# Nanobody interactions with a Staygreen protein domain-containing protein

The target was a Staygreen protein domain-containing protein from Staphylococcaceae.

Target sequence: MGLDMYIYLEDKETKEVIEYSYYRKFNALQGYFVKQYELENCGKVQLTYEMINDIYLMLNEIRHNPEKAHLLMPTFPGPFFGSYKYDQIYHAYVHQAAGDFYHAKFLDYEKYNLYFSSDW

Starting nanobody, numbered sequentially along the chain: QVQLQESGGGLVQPGGSLRLSCTASESSFGILKMGWYRQISGKERELVARINRSGSYTDYSDSVKGRFTITRDNTKNTVYLQMNSLKRGDTAVYYCNALKLTSEGLRHIWGQGTQVTVSS

Every structure and outcome described here was computed, and none rests on a measurement.

## The binding loops and the target's amino terminus

The first candidate, with valine in place of Asp59 in the binder's CDR2, was predicted to bind worse than the starting design. Aspartate had hydrogen-bonded to the backbone of target Met1, which a valine side chain cannot do. No reliable pose emerged, so the lost bond was only a likely cause.

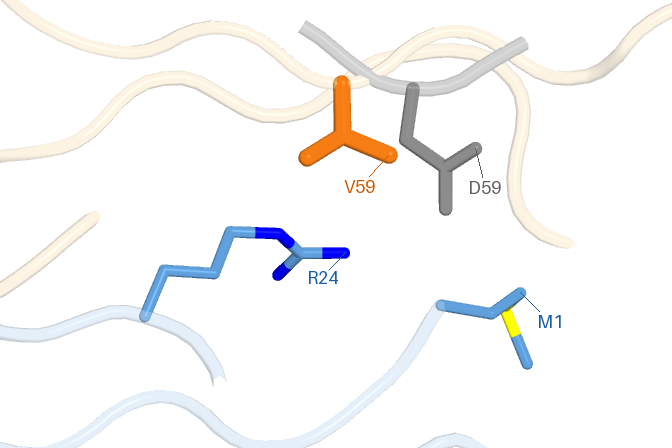
Valine in place of Asp59, with the old side chain gray, the new one orange, and target Met1 and Arg24 blue. Only one of the repeated predictions is pictured each time, with dashes for its possible hydrogen bonds; the text follows the consensus of the predictions, so the two can differ.

Histidine in place of Phe29 in CDR1, with phenylalanine in place of Leu106 in CDR3, greatly reduced predicted binding. Phe29 had rested against target Glu16, while Leu106 lay against target Tyr6, Cys42 and Ser117 and shared a backbone hydrogen bond with Cys42. A rigid ring may have crowded that site, but the pose was uncertain and either edit could have been responsible.

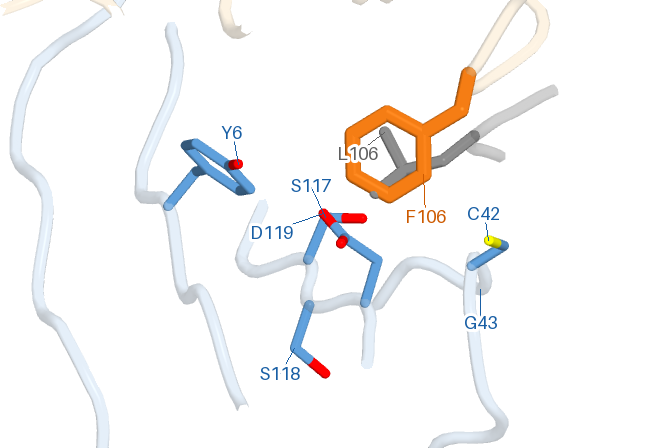
Phenylalanine in place of Leu106, near target Tyr6, Cys42, Ser117 and Asp119.

With lysine in place of Arg107 in CDR3, predicted binding was essentially unchanged. Neither positive side chain made lasting contact with the target, and the edit was not kept.

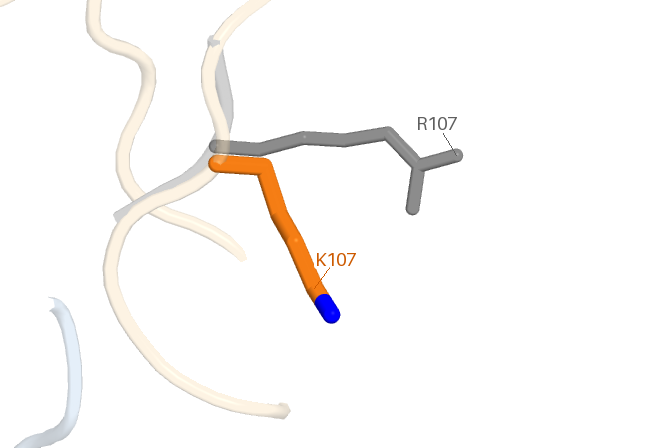
Lysine in place of Arg107, with no target residue near enough to draw.

Tyrosine in place of Asn52 and asparagine in place of Asp59, both in CDR2, gave a far poorer predicted binder. Asn52 had only grazed target Tyr22, and Asp59 had bonded to the target's Met1 backbone. Added bulk or lost negative charge might explain why no dependable pose remained.

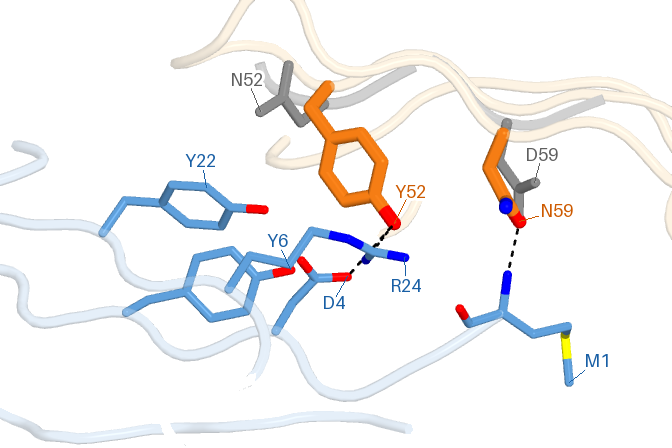
Tyrosine in place of Asn52 and asparagine in place of Asp59, near target Met1, Tyr22 and Arg24.

The modelled interface deteriorated sharply with tryptophan in place of Arg50 in CDR2 and isoleucine in place of Leu99 in CDR3. Arg50 had brushed target Met1 and Gly2, and Leu99 had leaned on target Asp119. The new contacts could not be established, leaving both the broad, uncharged ring and the shifted branch point as possible causes.

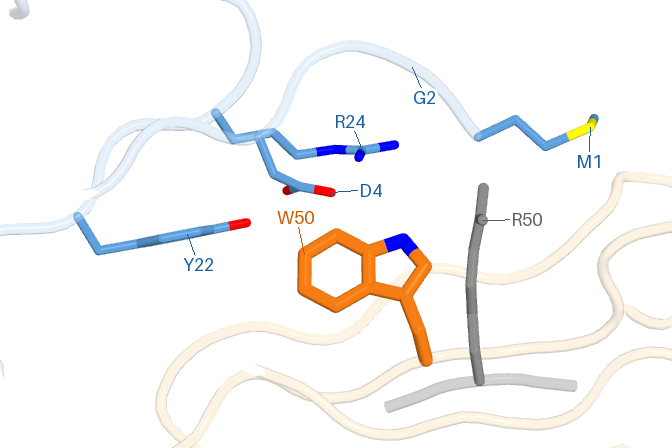
Tryptophan in place of Arg50, near target Met1, Gly2, Asp4, Tyr22 and Arg24.

Phenylalanine in place of Tyr57 in CDR2, again with isoleucine in place of Leu99, was predicted to be harmful. Tyr57 had lain against target Arg24 and hydrogen-bonded to it, and phenylalanine lacks tyrosine's hydroxyl. The pose was unresolved, and this loss could not be separated from the change beside target Asp119.

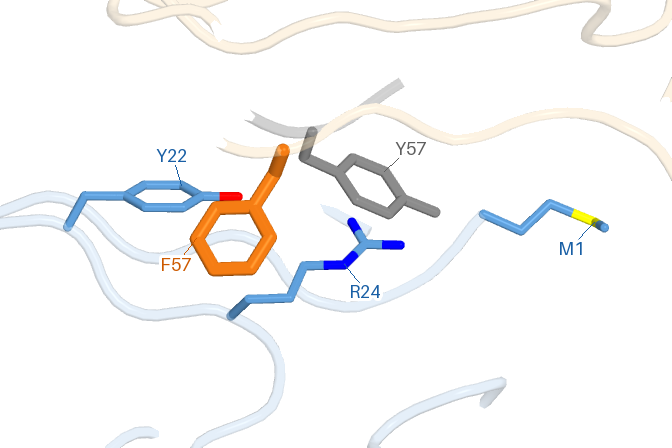
Phenylalanine in place of Tyr57, near target Met1, Tyr22 and Arg24.

## The target's strands, from Tyr6 to Arg24

A candidate with tyrosine in place of Leu99 and isoleucine in place of Leu101, both in CDR3, was predicted to bind much worse. The first leucine had covered target Asp119, the second target Tyr8 and Val17. The new shapes may have fitted the strands poorly, although no trustworthy pose was available to show it.

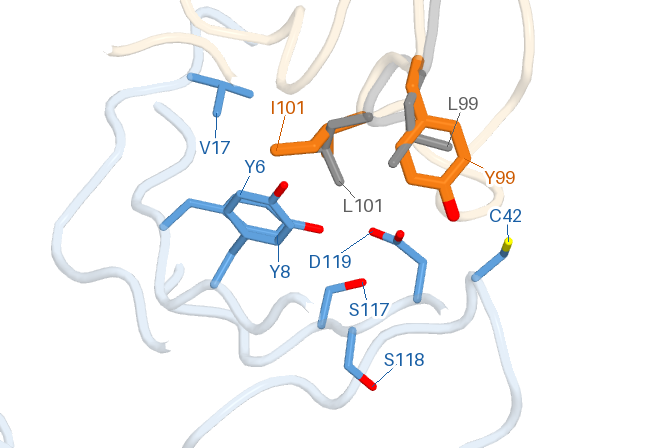
Tyrosine in place of Leu99 and isoleucine in place of Leu101, near target Tyr6, Tyr8, Val17 and Asp119.

Asparagine in place of Thr102 in CDR3 was predicted to be very harmful. Threonine had made only glancing contact with target Lys44, yet without it the binder could not be placed reliably. The contacts did not explain so large an effect.

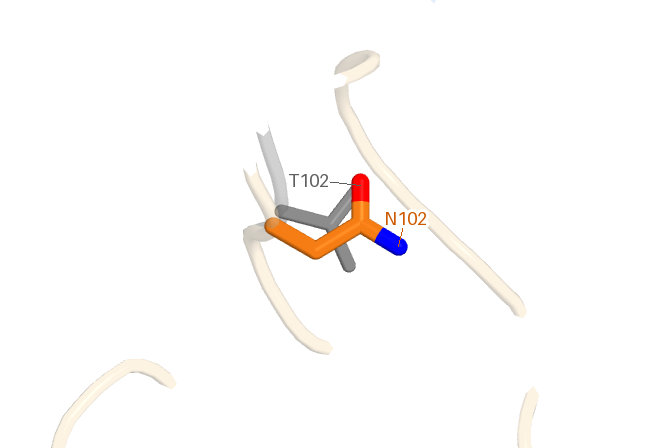
Asparagine in place of Thr102, with no target residue within drawing range.

Proline in place of Leu32 in CDR1, with aspartate in place of Tyr57, improved predicted binding. Proline kept leucine's contact with target Tyr6. Asp57 stayed against target Arg24, now pairing with its positive charge, and hydrogen-bonded to the target's Met1 backbone. Elsewhere, binder Arg53 gained a salt bridge to target Glu19, binder Asp59 settled against Met1, binder Leu101 exchanged target Val17 for Tyr6, and binder Phe29 left target Glu16. Charge pairing or a stiffer CDR1 could have contributed, and both edits entered the running best.

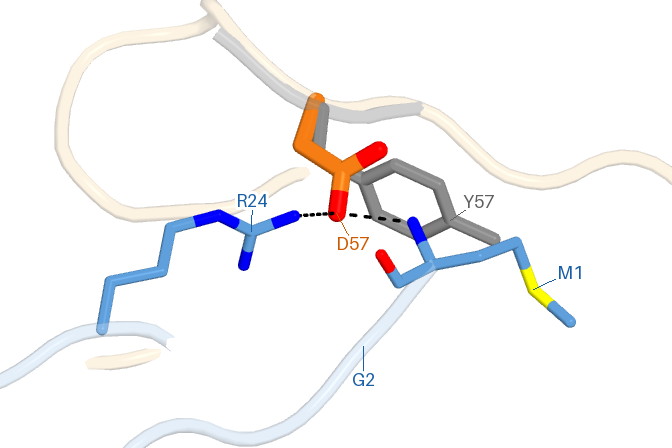
Aspartate in place of Tyr57, near target Met1, Gly2 and Arg24, with the old binder laid onto the new pose.

## CDR3 at the target's Cys42 loop, and the flanking contacts

Against this running best, phenylalanine in place of Pro32 with tyrosine in place of Gly105 in CDR3 was predicted to bind far worse. Pro32 had rested on target Tyr6, while Gly105 skimmed target Tyr8, Ser117 and the loop from Cys42 to Lys44. No convincing pose was found, perhaps because one or both sites lacked room for a ring.

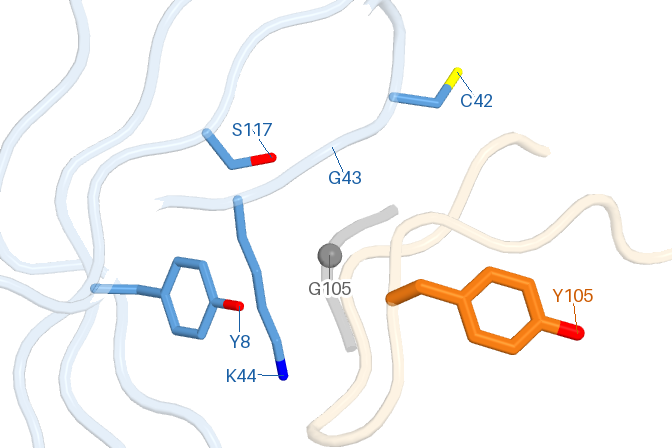
Tyrosine in place of Gly105, near target Tyr8, Cys42, Gly43, Lys44 and Ser117.

Predicted binding was reduced by tryptophan in place of Asp57 with tyrosine in place of Thr102. Tryptophan still lay against target Arg24, but without the salt bridge or the bond to target Met1. Tyr102 merely grazed target Lys44, whereas the threonine's backbone had hydrogen-bonded to target Tyr8. Binder Asp59 and Ser103 also lost packing against target Met1 and Tyr115, respectively, suggesting that the larger residues had shifted the loops.

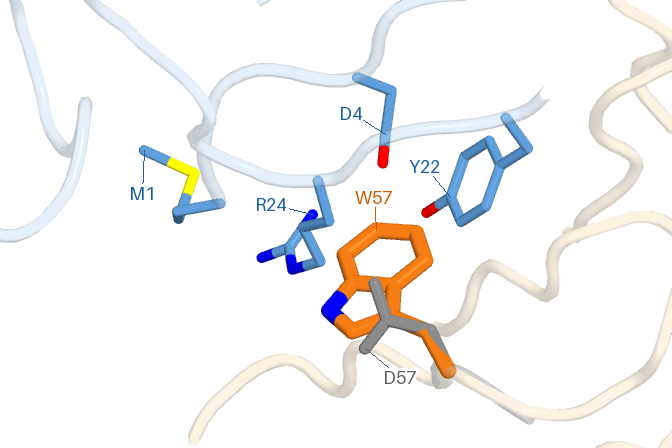
Tryptophan in place of Asp57, near target Met1, Asp4, Tyr22 and Arg24, with the old binder laid onto the new pose.

Leucine in place of Pro32, with glutamate in place of Arg107, made a much poorer predicted binder. This restored the original neighbour of target Tyr6 and reversed a charge that had lightly touched target Cys42. The pose became uncertain, and neither edit could be singled out.

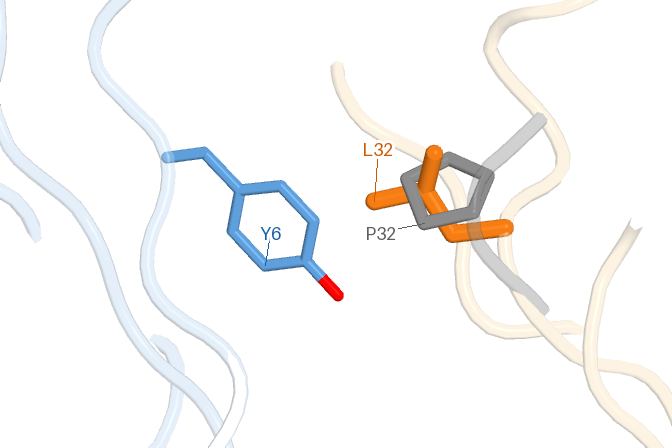
Leucine in place of Pro32, beside target Tyr6.

With serine in place of Glu104 and aspartate in place of Gly105 in CDR3, the modelled interface deteriorated severely. Glu104 had formed a salt bridge with target Lys44, which serine cannot supply. The acid introduced next door may have crowded the target loop that glycine had skimmed, but the complex had no dependable pose.

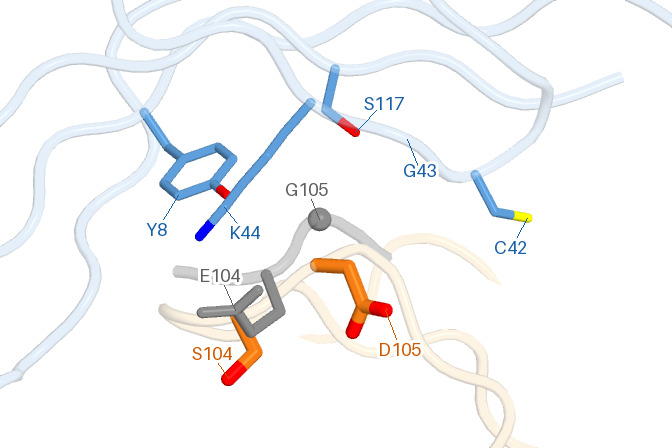
Serine in place of Glu104 and aspartate in place of Gly105, near target Tyr8, Cys42 and Lys44.

## The surface around target Tyr6, Tyr8 and Tyr22

Tyrosine in place of Leu101 was predicted to be helpful and was carried forward. The ring kept leucine's contacts with target Tyr6 and Tyr8 and also reached Val17, so it probably covered this aromatic and aliphatic patch more fully. Binder Arg50 gained a salt bridge to target Asp4 and a hydrogen bond to target Tyr22, while approaching the like charge of target Arg24. The losses included binder Glu104's bridge to target Lys44.

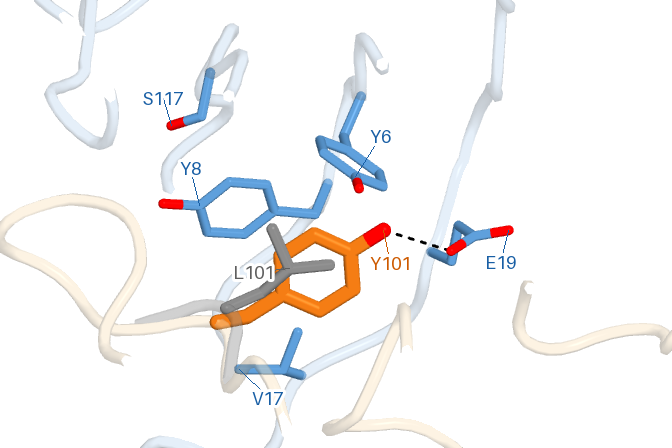
Tyrosine in place of Leu101, near target Tyr6, Tyr8, Val17, Glu19 and Ser117.

Glutamate in place of Asp57, with tyrosine in place of Gly105, strongly reduced predicted binding. Asp57 had contacted target Tyr22 and formed a salt bridge with target Arg24, and Gly105 had brushed the target's Cys42 loop. No reliable pose survived. Since glutamate preserves the charge, the bulky tyrosine was a plausible cause, though the longer acid could not be excluded.

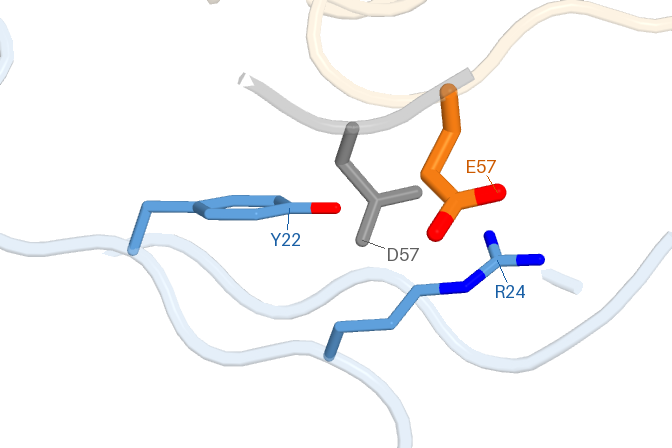
Glutamate in place of Asp57, near target Tyr22 and Arg24.

The candidate with asparagine in place of Pro32 was predicted to bind far worse. Asparagine still met target Tyr6, and binder Lys33 gained packing against target Asp4. However, binder Arg50 and Asn52 lost interactions with target Tyr22, and binder Leu99 lost its packing against Tyr6. Proline may therefore have mattered by holding a loop shape that positioned other residues.

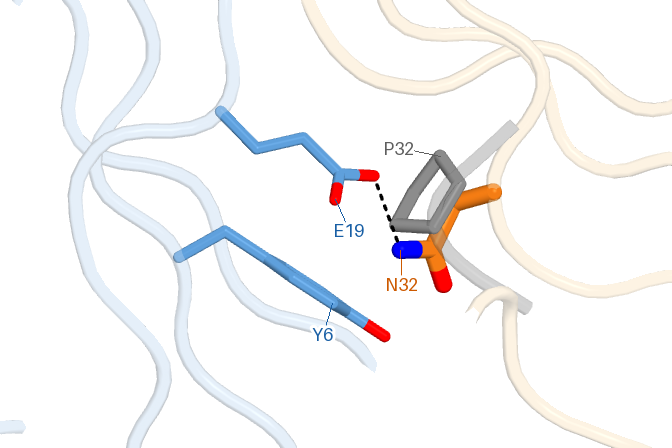
Asparagine in place of Pro32, near target Tyr6 and Glu19.

Leucine in place of Ile31 in CDR1, with valine in place of Asp57, gave a better predicted binder, which became the running best. Neither residue at position 31 held a steady target contact. Valine stayed against target Tyr22 and Arg24 without the salt bridge, suggesting that compact nonpolar packing could suffice. Binder Arg50 lost its bonds to target Asp4 and Tyr22 but escaped the like charge of Arg24. Binder Lys33 and Arg53 gained packing against target Asp4 and Glu19, respectively, while binder Asp59 drew near the similarly charged Asp4. Neither edit could be credited alone.

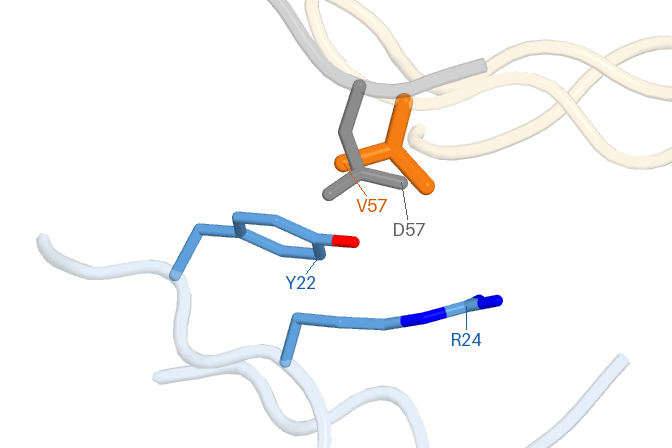
Valine in place of Asp57, near target Tyr22 and Arg24.

## The interface rim and target Lys44

Leucine in place of Phe29, with lysine in place of Arg107, was predicted to be harmless but was not adopted. Neither position engaged the target consistently, before or after. Binder Ser103 gained contact with target Tyr115, while binder Glu104 lost the bridge to target Lys44 seen in the running best.

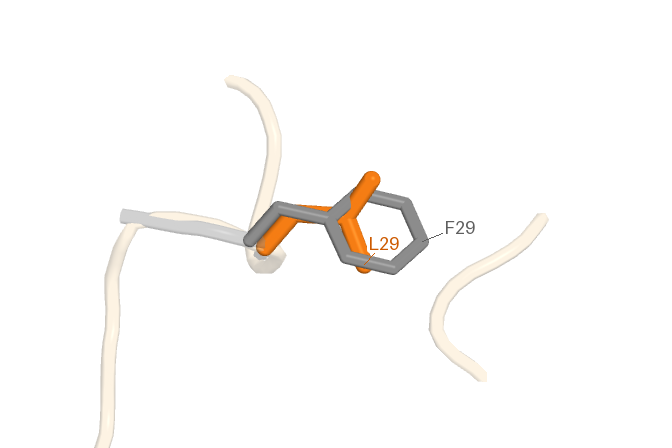
Leucine in place of Phe29, with no target residue close enough to show.

Asparagine in place of Gly105 reduced predicted binding. Glycine had lightly touched target Tyr8, Cys42, Gly43, Lys44 and Ser117, whereas asparagine brushed only Cys42. The backbone hydrogen bond of binder Thr102 moved from Tyr8 to Lys44, binder Tyr101 lost packing against target Glu19, and binder Glu104 lost its salt bridge. The added side chain appeared to displace CDR3.

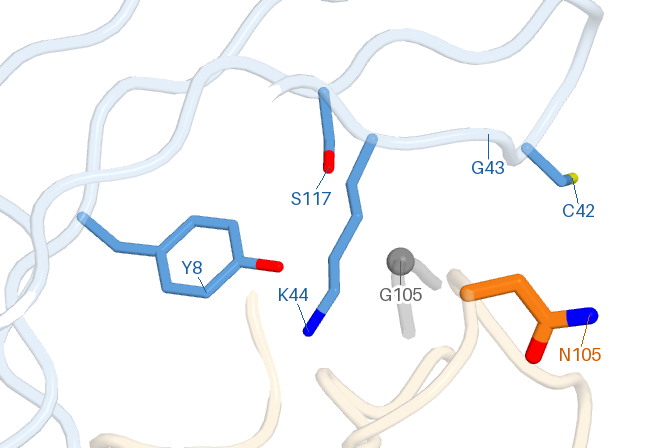
Asparagine in place of Gly105, near target Tyr8, Cys42, Gly43, Lys44 and Ser117.

## The interface as a whole

The best design overall carried leucine in place of Ile31, proline in place of Leu32, valine in place of Tyr57 and tyrosine in place of Leu101. It was predicted to bind far better than the starting nanobody, and its interface was modelled with confidence.

Final sequence: QVQLQESGGGLVQPGGSLRLSCTASESSFGLPKMGWYRQISGKERELVARINRSGSVTDYSDSVKGRFTITRDNTKNTVYLQMNSLKRGDTAVYYCNALKYTSEGLRHIWGQGTQVTVSS

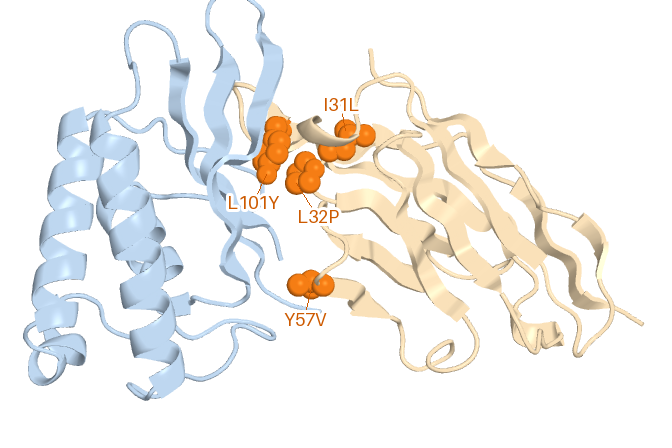
The final complex, with the target pale blue, the binder pale orange, and side chains that differ from the start as orange spheres.

The predictions favored a binder that covered the target's exposed tyrosines with closely fitting side chains: proline at 32 against Tyr6, tyrosine at 101 across Tyr6, Tyr8 and Val17, and a compact residue such as valine at 57 against Tyr22 and Arg24. Single edits supported the first two choices, whereas position 57 was only ever changed alongside another. Binder Leu99 and Leu106 completed the packing near target Asp119, and the backbones of binder Thr102 and Leu106 bonded to target Tyr8 and Cys42, respectively.

Around this core, the models favored complementary charges: binder Lys33 with target Asp4 and Asp119, binder Arg53 with target Glu19, and binder Asp59 with target Arg24, alongside its bond to the Met1 backbone. The bridge from binder Glu104 to target Lys44 seemed more dispensable. In the binder, the predictions argued against replacing Gly105, and against asparagine at 32 or 102 and valine at 59. Aromatic residues at 50, 52, 99 and 106 were also disfavored, though only on the evidence of paired edits.